# Mutating a minibinder against a Frigoribacterium DUF3515 family protein

Target, possibly one domain of the full protein: MVPAADANSVECAQVTVHLPDSIGETETRRETDAQATGAWGEPTTVLLRCGATEPGPTDLPCYTIQGVDWIVDSPENDPQSAILTTYGRSPAVEVIFSTTKLTGANVMEDLADAVGYLPTNGRACTSTEDLP

Starting binder, 89 residues: QYKLKLKKISKKEFLRILRMLYILFNSKEIVKIIEKYKRKIKSDSQANELLNEIYFELKRLIEKKAKKDSKYKIKLKLLKQYIKRFLKQ

Modelled complex:
């Protein structure tokens, strides 16, 4: 796993020390060899790195869980994985997870506490007015 | 009876919506619903009607489950946040 550009930041240290021992109740945290990273599952089903650059304006879906906003990407060349990037926080966290083992809701929910340590930068997902 | 006021979408867009719903919520019951709609969509002209149908079908299922498991309340919020992208202005 390659560390992100701002992996050495104090903010990413706070994220790292608060990462959960498991995601989805089943995927147990493993050791990693790079700063400000996380890995879960054997074989690996979730990879996290802190210090990434927040994506610029995008049409990708944006979701809010427990006060944390995420951009979700579904790469066409890898249908069994999805990419989550925190939105509205600098530095950002990027997560890649297996959609065959986990849901985006599980991953975002279980990571919300740790990534909530990242300072917000004034950007947010758009309005969440109720649908009928 | 109720219908969302949706932008016109294509079959290709509808299939992308199904893929995102799978990514967000791939529980056994929800996957069965997604696969049903994947089989039903044949043409662009059906896409808006089927999007409306799957939204209310998923909403009903998630609301029922949320009575027993509060984690399903988060899933309802995510469903609504995503589908809102396809409403007319």
């Amino acid at each position: 796993m390659v560390p992100a550009a701002d992996a050495n930041s104090v903010e990413c240290a706070q994220v790292t020390v608060h990462l959960p021992d498991s995601i989805g109740e089943t995927e147990t945290r493993r050791e990693t060899d790079a700063q400000a990273t996380g890995a879960w599952g054997e074989p690996t089903t979730v990879l996290l790195r802190c210090g990434a650059t927040e994506p610029g304006p995008t049409d990708l879906p944006c979701y809010t869980i427990q006060g944390v906003d995420w951009i979700v990407d579904s790469p066409e060349n890898d249908p069994q994985s999805a990419i989550l990037t925190t939105y509205g926080r600098s530095p950002a966290v990027e997560v890649i997870f297996s959609t065959t083992k986990l849901t985006g809701a599980n991953v975002m929910e279980d990571l919300a506490d740790a990534v909530g340590y990242l300072p917000t930068n004034g950007r947010a997902c758009t309005s969440t007015e109720d649908l009928p | 009876q109720y219908k969302l006021k949706l932008k016109k979408i294509s079959k290709k867009e509808f299939l992308r919506i199904l893929r995102m719903l799978y990514i967000l919520f791939n529980s056994k019951e929800i996957v069965k619903i997604i696969e049903k709609y994947k089989r039903k969509i044949k043409s662009d002209s059906q896409a808006n009607e089927l999007l409306n149908e799957i939204y209310f079908e998923l909403k009903r299922l998630i609301e029922k489950k949320a009575k027993k498991d509060s984690k399903y309340k988060i899933k309802l919020k995510l469903l609504k946040q995503y589908i809102k992208r396809f409403l007319k202005q």

The site spans a strand surface (target Y63, T64, I65, V72), a helix (G104 to E109) and several loops, including the C-terminal tail ending in L131 and P132. The binder meets it mainly with helices 1 and 4.

All structures here, and all verdicts on binding, are computed rather than measured. Each round tests a mutation on the template, meaning the best design so far.

## K3R

Modeling suggests that the binder retains its affinity with K3R. Neither lysine nor arginine makes a lasting target contact from this loop, and the positive charge is preserved. The template stays.

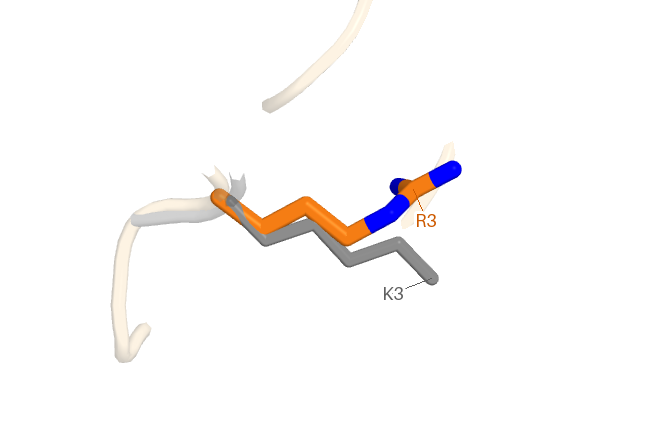
K3R, with no target residue near enough to draw; close-ups show the old side chain gray, the new one orange and target residues blue. These views use one predicted model apiece and draw its polar contacts as dashes; only those that persist from model to model count as bonds in the text.

## I74V

I74V seems to leave predicted complex formation unaffected. On helix 4, the isoleucine rests against target I65 and E109. Valine is a carbon shorter, and although its placement is uncertain, the trim appears tolerable. The template keeps isoleucine.

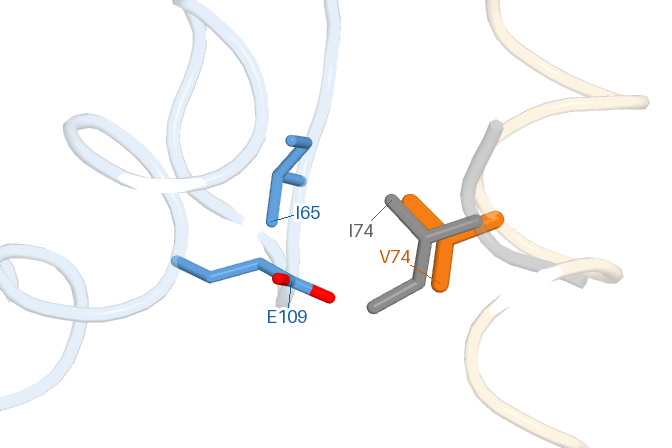
I74V beside target I65 and E109.

## I74T

With I74T, modeled binding appears unchanged. Threonine keeps the branched shape but adds a polar hydroxyl. This complex is also uncertain, so I only tentatively infer that the position doesn't need isoleucine's full hydrophobic bulk. Threonine isn't adopted.

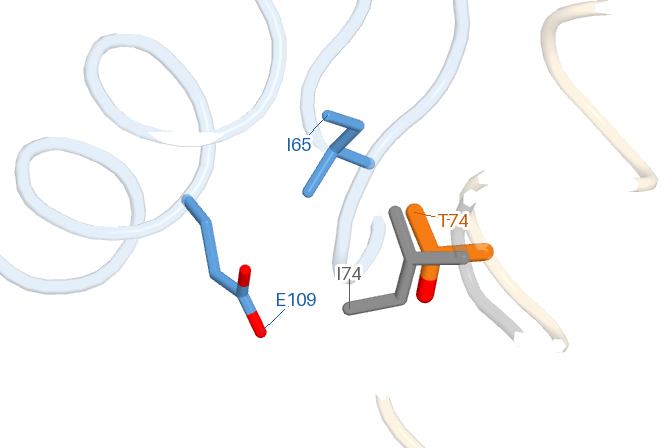
I74T near target I65 and E109.

## F25S

F25S is predicted to be binding-neutral. Both residues only graze target T103 from this loop, which may be why the ring is dispensable. Elsewhere, binder K84 reaches target D130, while binder N26 and Q81 lose backbone hydrogen bonds to target L102 and T64, respectively. The template is unchanged.

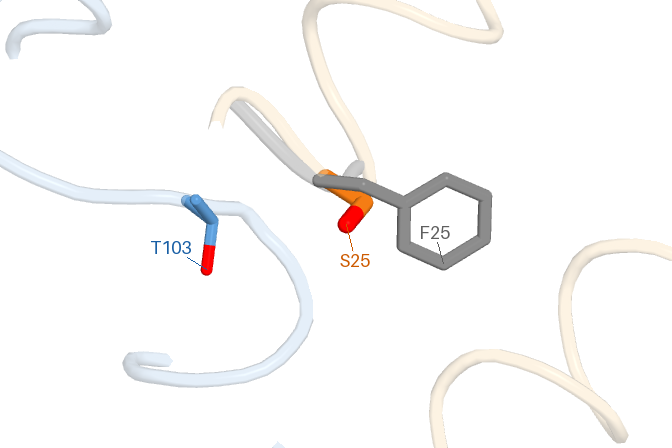
F25S next to target T103.

## Y22Q

If Y22Q were made, binding would probably be compromised. The helix 1 tyrosine lies against target T99 and hydrogen-bonds to its backbone. Glutamine can hydrogen-bond too, but lacks the broad ring. That is a plausible cause, though the mutant can't be placed reliably. Tyrosine stays.

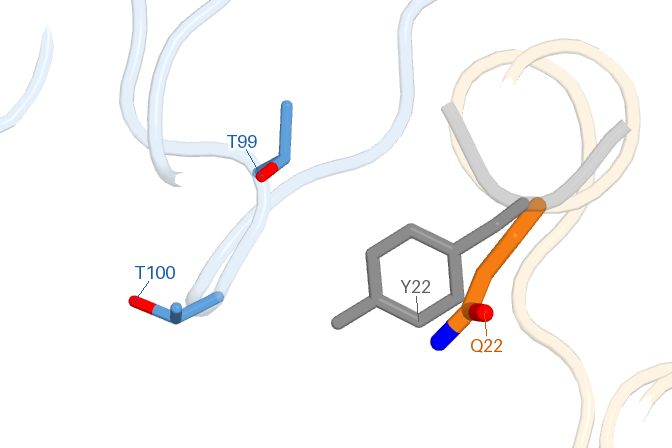
Y22Q with target T99 and T100.

## R85E

R85E is predicted to weaken binding. The arginine, on helix 4, hydrogen-bonds to the backbone of target D59 and leans on P61. Glutamate cannot donate that bond and brings negative charge toward an aspartate. Without a dependable structure, repulsion remains a guess. The mutation is dropped.

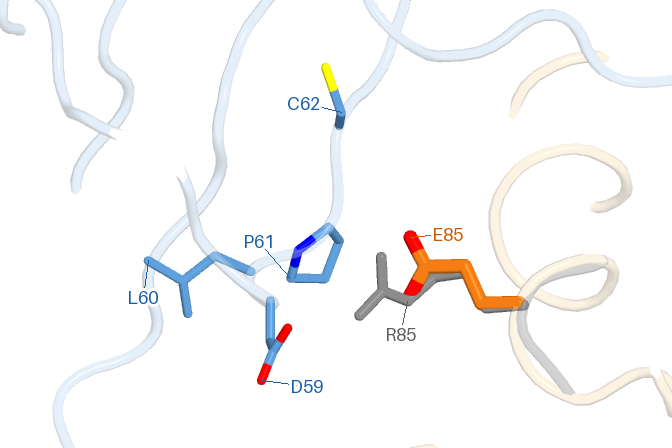
R85E alongside target D59 to C62.

## L78F

Modeling suggests that L78F costs the binder affinity. This helix 4 leucine nestles among target Y63, I65 and A105. The mutant's geometry is unresolved, but a rigid ring may be too bulky for that hydrophobic patch. Leucine is retained.

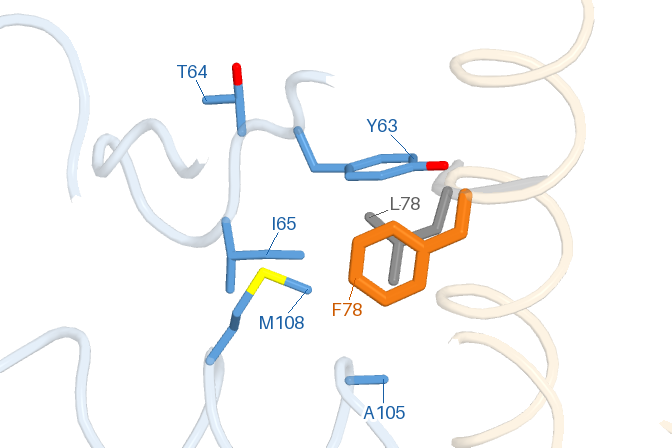
L78F among target Y63, I65, A105 and M108.

## L24F

Relative to the template, L24F seems to disfavor the modeled complex. The helix 1 leucine contacts target Y63. Phenylalanine is also hydrophobic, so I suspect size or shape, although no trustworthy arrangement emerges to confirm it. The template stands.

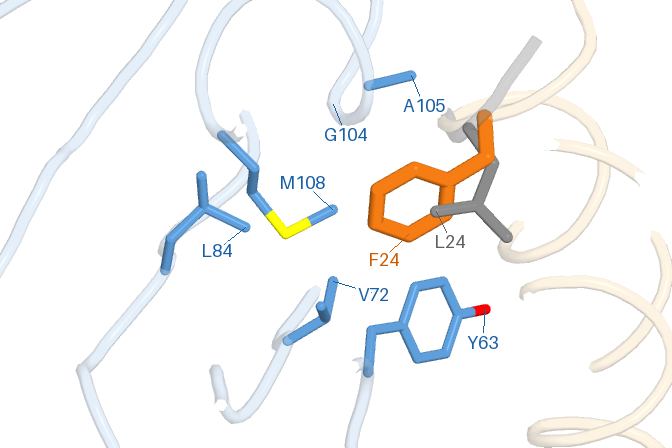
L24F near target Y63, V72, G104 and M108.

## I83F

In the presence of I83F, computed binding appears unaffected. Isoleucine on helix 4 sits against target L131, whereas phenylalanine just brushes it. A snug fit here may matter little, since other binder residues also cover L131. Isoleucine remains.

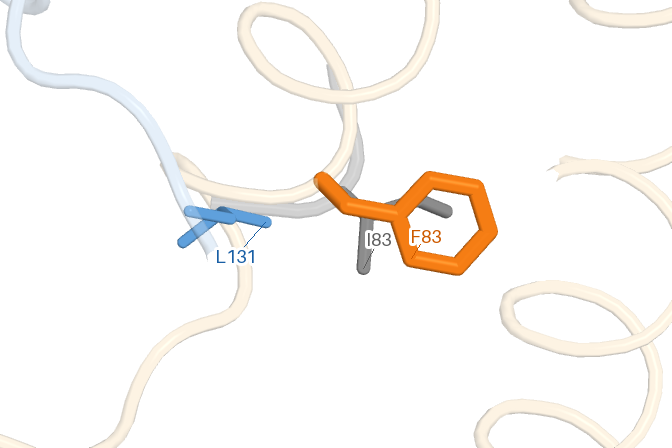
I83F beside target L131.

## Q81N

For this binder, Q81N is expected to hinder binding. From helix 4, glutamine touches target Y63 and T128 and hydrogen-bonds to both the backbone and side chain of T64. Asparagine offers the same amide on a shorter stem and may not reach, though its position is uncertain. It is set aside.

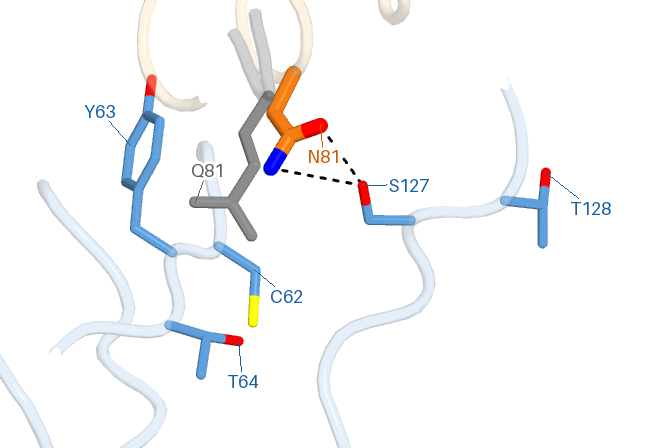
Q81N with target Y63, T64, S127 and T128.

## Y22H

Y22H would probably compromise binding, according to the model. Histidine puts a smaller ring where tyrosine meets target T99. This complex is poorly defined too, but the histidine and glutamine results together suggest that tyrosine's size and reach matter. The template keeps it.

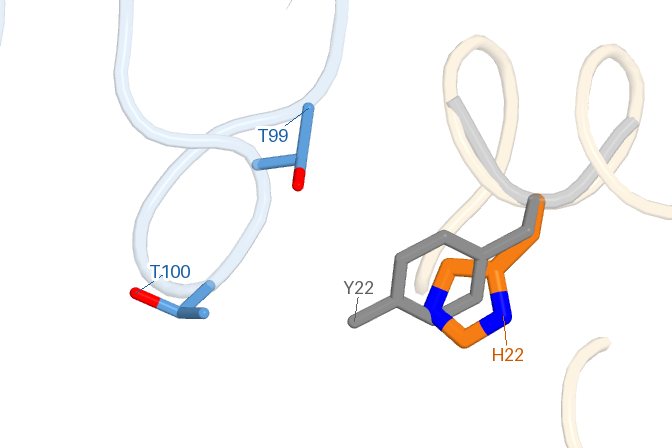
Y22H near target T99 and T100.

## Q81M

Q81M is predicted to weaken binding. Methionine has roughly glutamine's length but no amide for bonding to target T64. With asparagine also faring worse, the position seems to need both reach and polarity, though neither mutant gives a reliable structure. Glutamine stays.

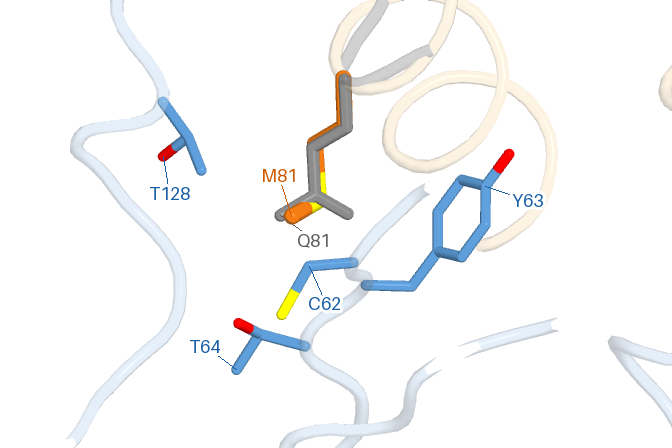
Q81M beside target Y63, T64 and T128.

## V31E

Modeling suggests a large gain in affinity with V31E. Neither residue holds a target contact from this spot on helix 2.

Elsewhere, binder L24 gains a backbone-to-backbone hydrogen bond with target A105, binder K71 forms a salt bridge with target E109, and binder K77 bonds to the target's T64 backbone. Binder N26 loses its bonds to the backbone of target T99 and L102.

Glutamate may alter how the binder's helices settle, but local contacts don't explain the gain. V31E joins the template.

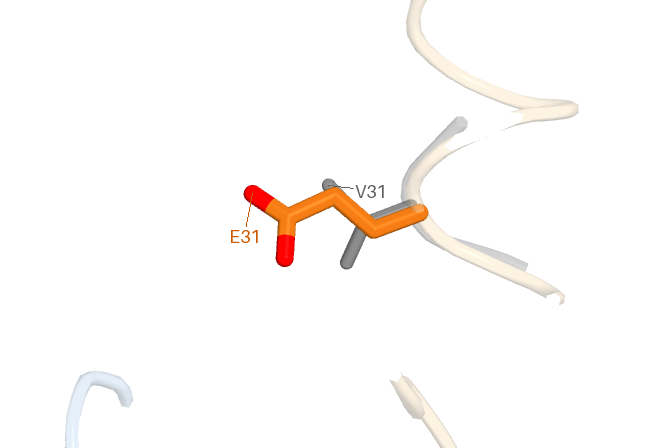
V31E, with no target residue close enough to draw.

## K84S

K84S seems to favor the predicted complex. Lysine on helix 4 simply rests against target T128. Serine keeps that contact, hydrogen-bonds to the T128 backbone and touches target L131.

Binder K77 trades its bond to target T64 for a salt bridge with E129, while binder K80 and Q81 reach target E129 and S127, respectively. A small hydroxyl side chain plausibly lets the target's tail settle closer. K84S is carried forward.

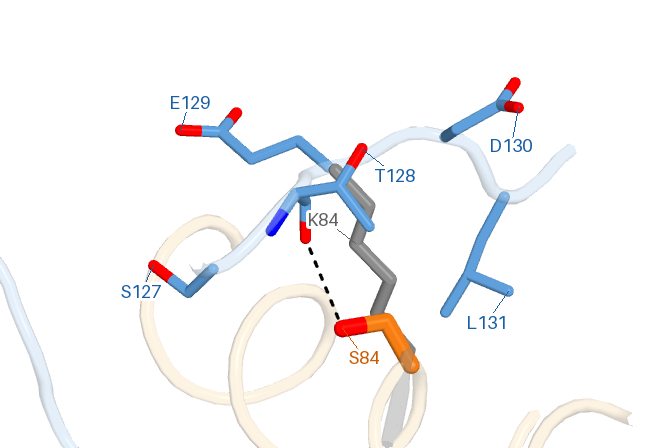
K84S against target S127 to L131.

## Y82E

With Y82E, modeled binding appears enhanced. The helix 4 tyrosine lies against target P61 and Y63. Glutamate gives up P61 but still touches Y63 and now hydrogen-bonds to it, as suits a carboxylate beside a phenolic hydroxyl.

Binder M20 also reaches target Y63, while binder S84 loses target L131 and binder R85 loses its bond to target D59. The new polar pairing may outweigh those losses. Y82E enters the template.

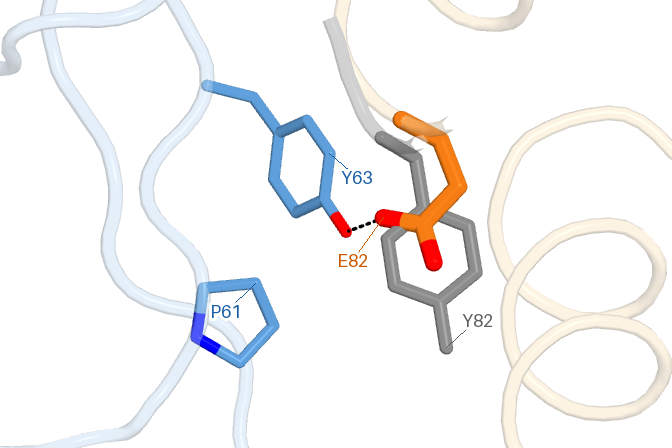
Y82E with target P61 and Y63.

## L24W

L24W is predicted to hinder binding severely. Leucine touches target Y63 and makes backbone-to-backbone bonds with G104 and A105. Tryptophan keeps Y63 and the A105 bond, spreads onto target V72, G104 and M108, and bonds through its backbone to T103 in place of G104.

Meanwhile, binder I23 loses target T99, binder K80 loses target E129, and binder K71 switches from target E109 to E25. As with phenylalanine, I infer crowding: the ring touches more but disturbs the wider fit. Leucine stays.

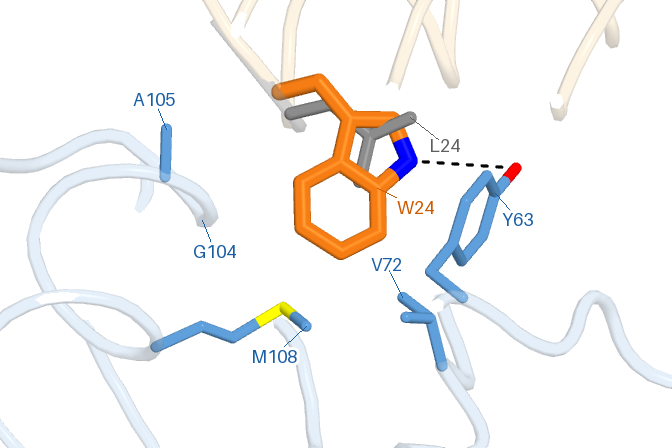
L24W among target Y63, V72, G104, A105 and M108.

## R16N

If R16N were made, predicted binding would probably be untouched. The helix 1 arginine only skims target E76, and asparagine makes no persistent contact. Binder R19 also slips off target P79. This edge of the interface seems forgiving, and the template is unchanged.

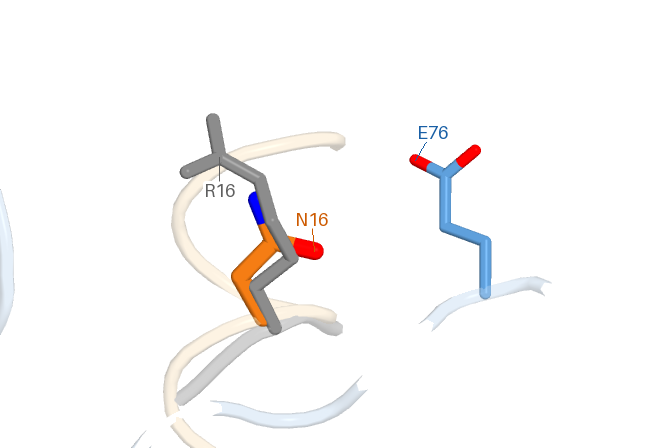
R16N near target E76.

## Q81V

Q81V is predicted to weaken binding. In this template, glutamine touches target Y63, S127 and E129 and hydrogen-bonds to E129 and the T64 backbone. Valine keeps only Y63.

Binder K71 and K77 lose their salt bridges, with K77 returning to the target's T64 backbone, and binder M20 leaves target Y63. Valine is both short and nonpolar, so this fits the inference from asparagine and methionine. Glutamine is retained.

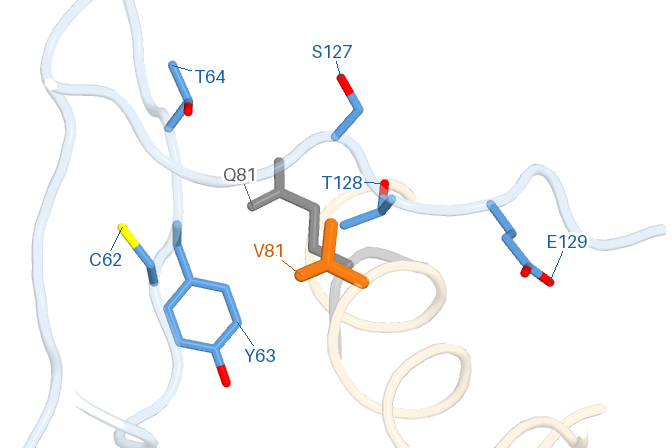
Q81V with target Y63, T64 and S127 to E129.

## L87I

Modeling suggests that affinity holds steady with L87I. From the loop after helix 4, either isomer contacts target L131, so hydrophobic character may count for more than branching. The template keeps leucine.

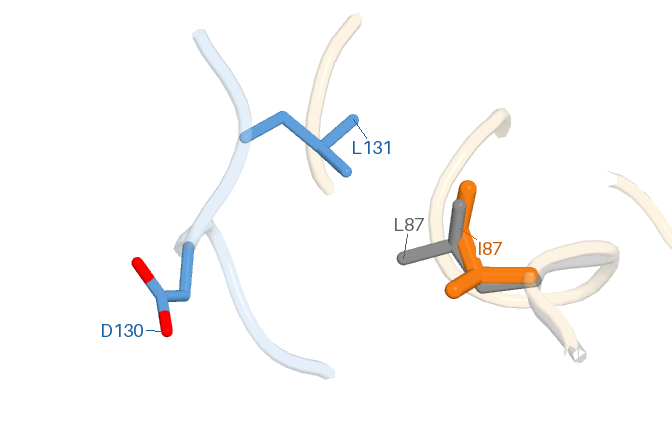
L87I beside target D130 and L131.

## The resulting design

The best design combines V31E, K84S and Y82E. Its predicted binding is far better than that of the starting binder, and its interface is modeled with confidence.

Final sequence: QYKLKLKKISKKEFLRILRMLYILFNSKEIEKIIEKYKRKIKSDSQANELLNEIYFELKRLIEKKAKKDSKYKIKLKLLKQEISRFLKQ

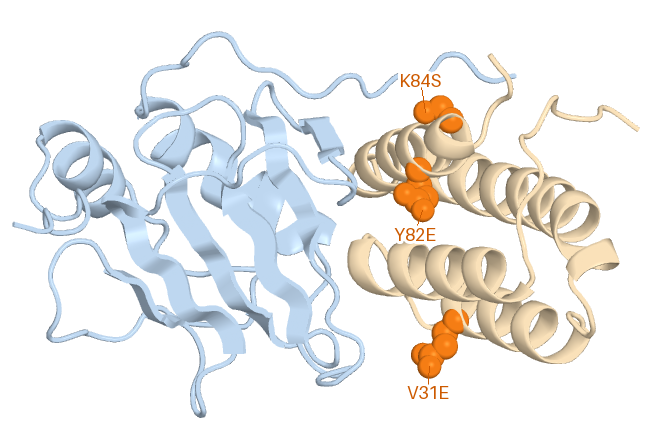
The final complex, with the target pale blue, the binder pale orange and side chains that differ from the start as orange spheres.

## What this target wants

Around target Y63, the predictions favor leucine at binder positions 24 and 78, with binder M20 and I23 lining the neighboring surface. They also favor Y22 on the binder against target T99.

On binder helix 4, they favor well-placed polar groups. Q81 reaches target T64 and E129, E82 pairs with target Y63, and the small S84 bonds to the target's T128 backbone. Binder K71 and K77 complement target E109 and E129, though neither lysine is tested directly. Away from the interface, glutamate is strongly preferred over valine at binder position 31, for unclear reasons.

The modeled results argue against aromatic rings at binder positions 24 and 78, smaller polar replacements for Y22, shorter or nonpolar replacements for Q81, and glutamate at 85. Binder positions 3, 16, 25, 83, 87 and, less certainly, 74 tolerate the mutations tried without a predicted gain.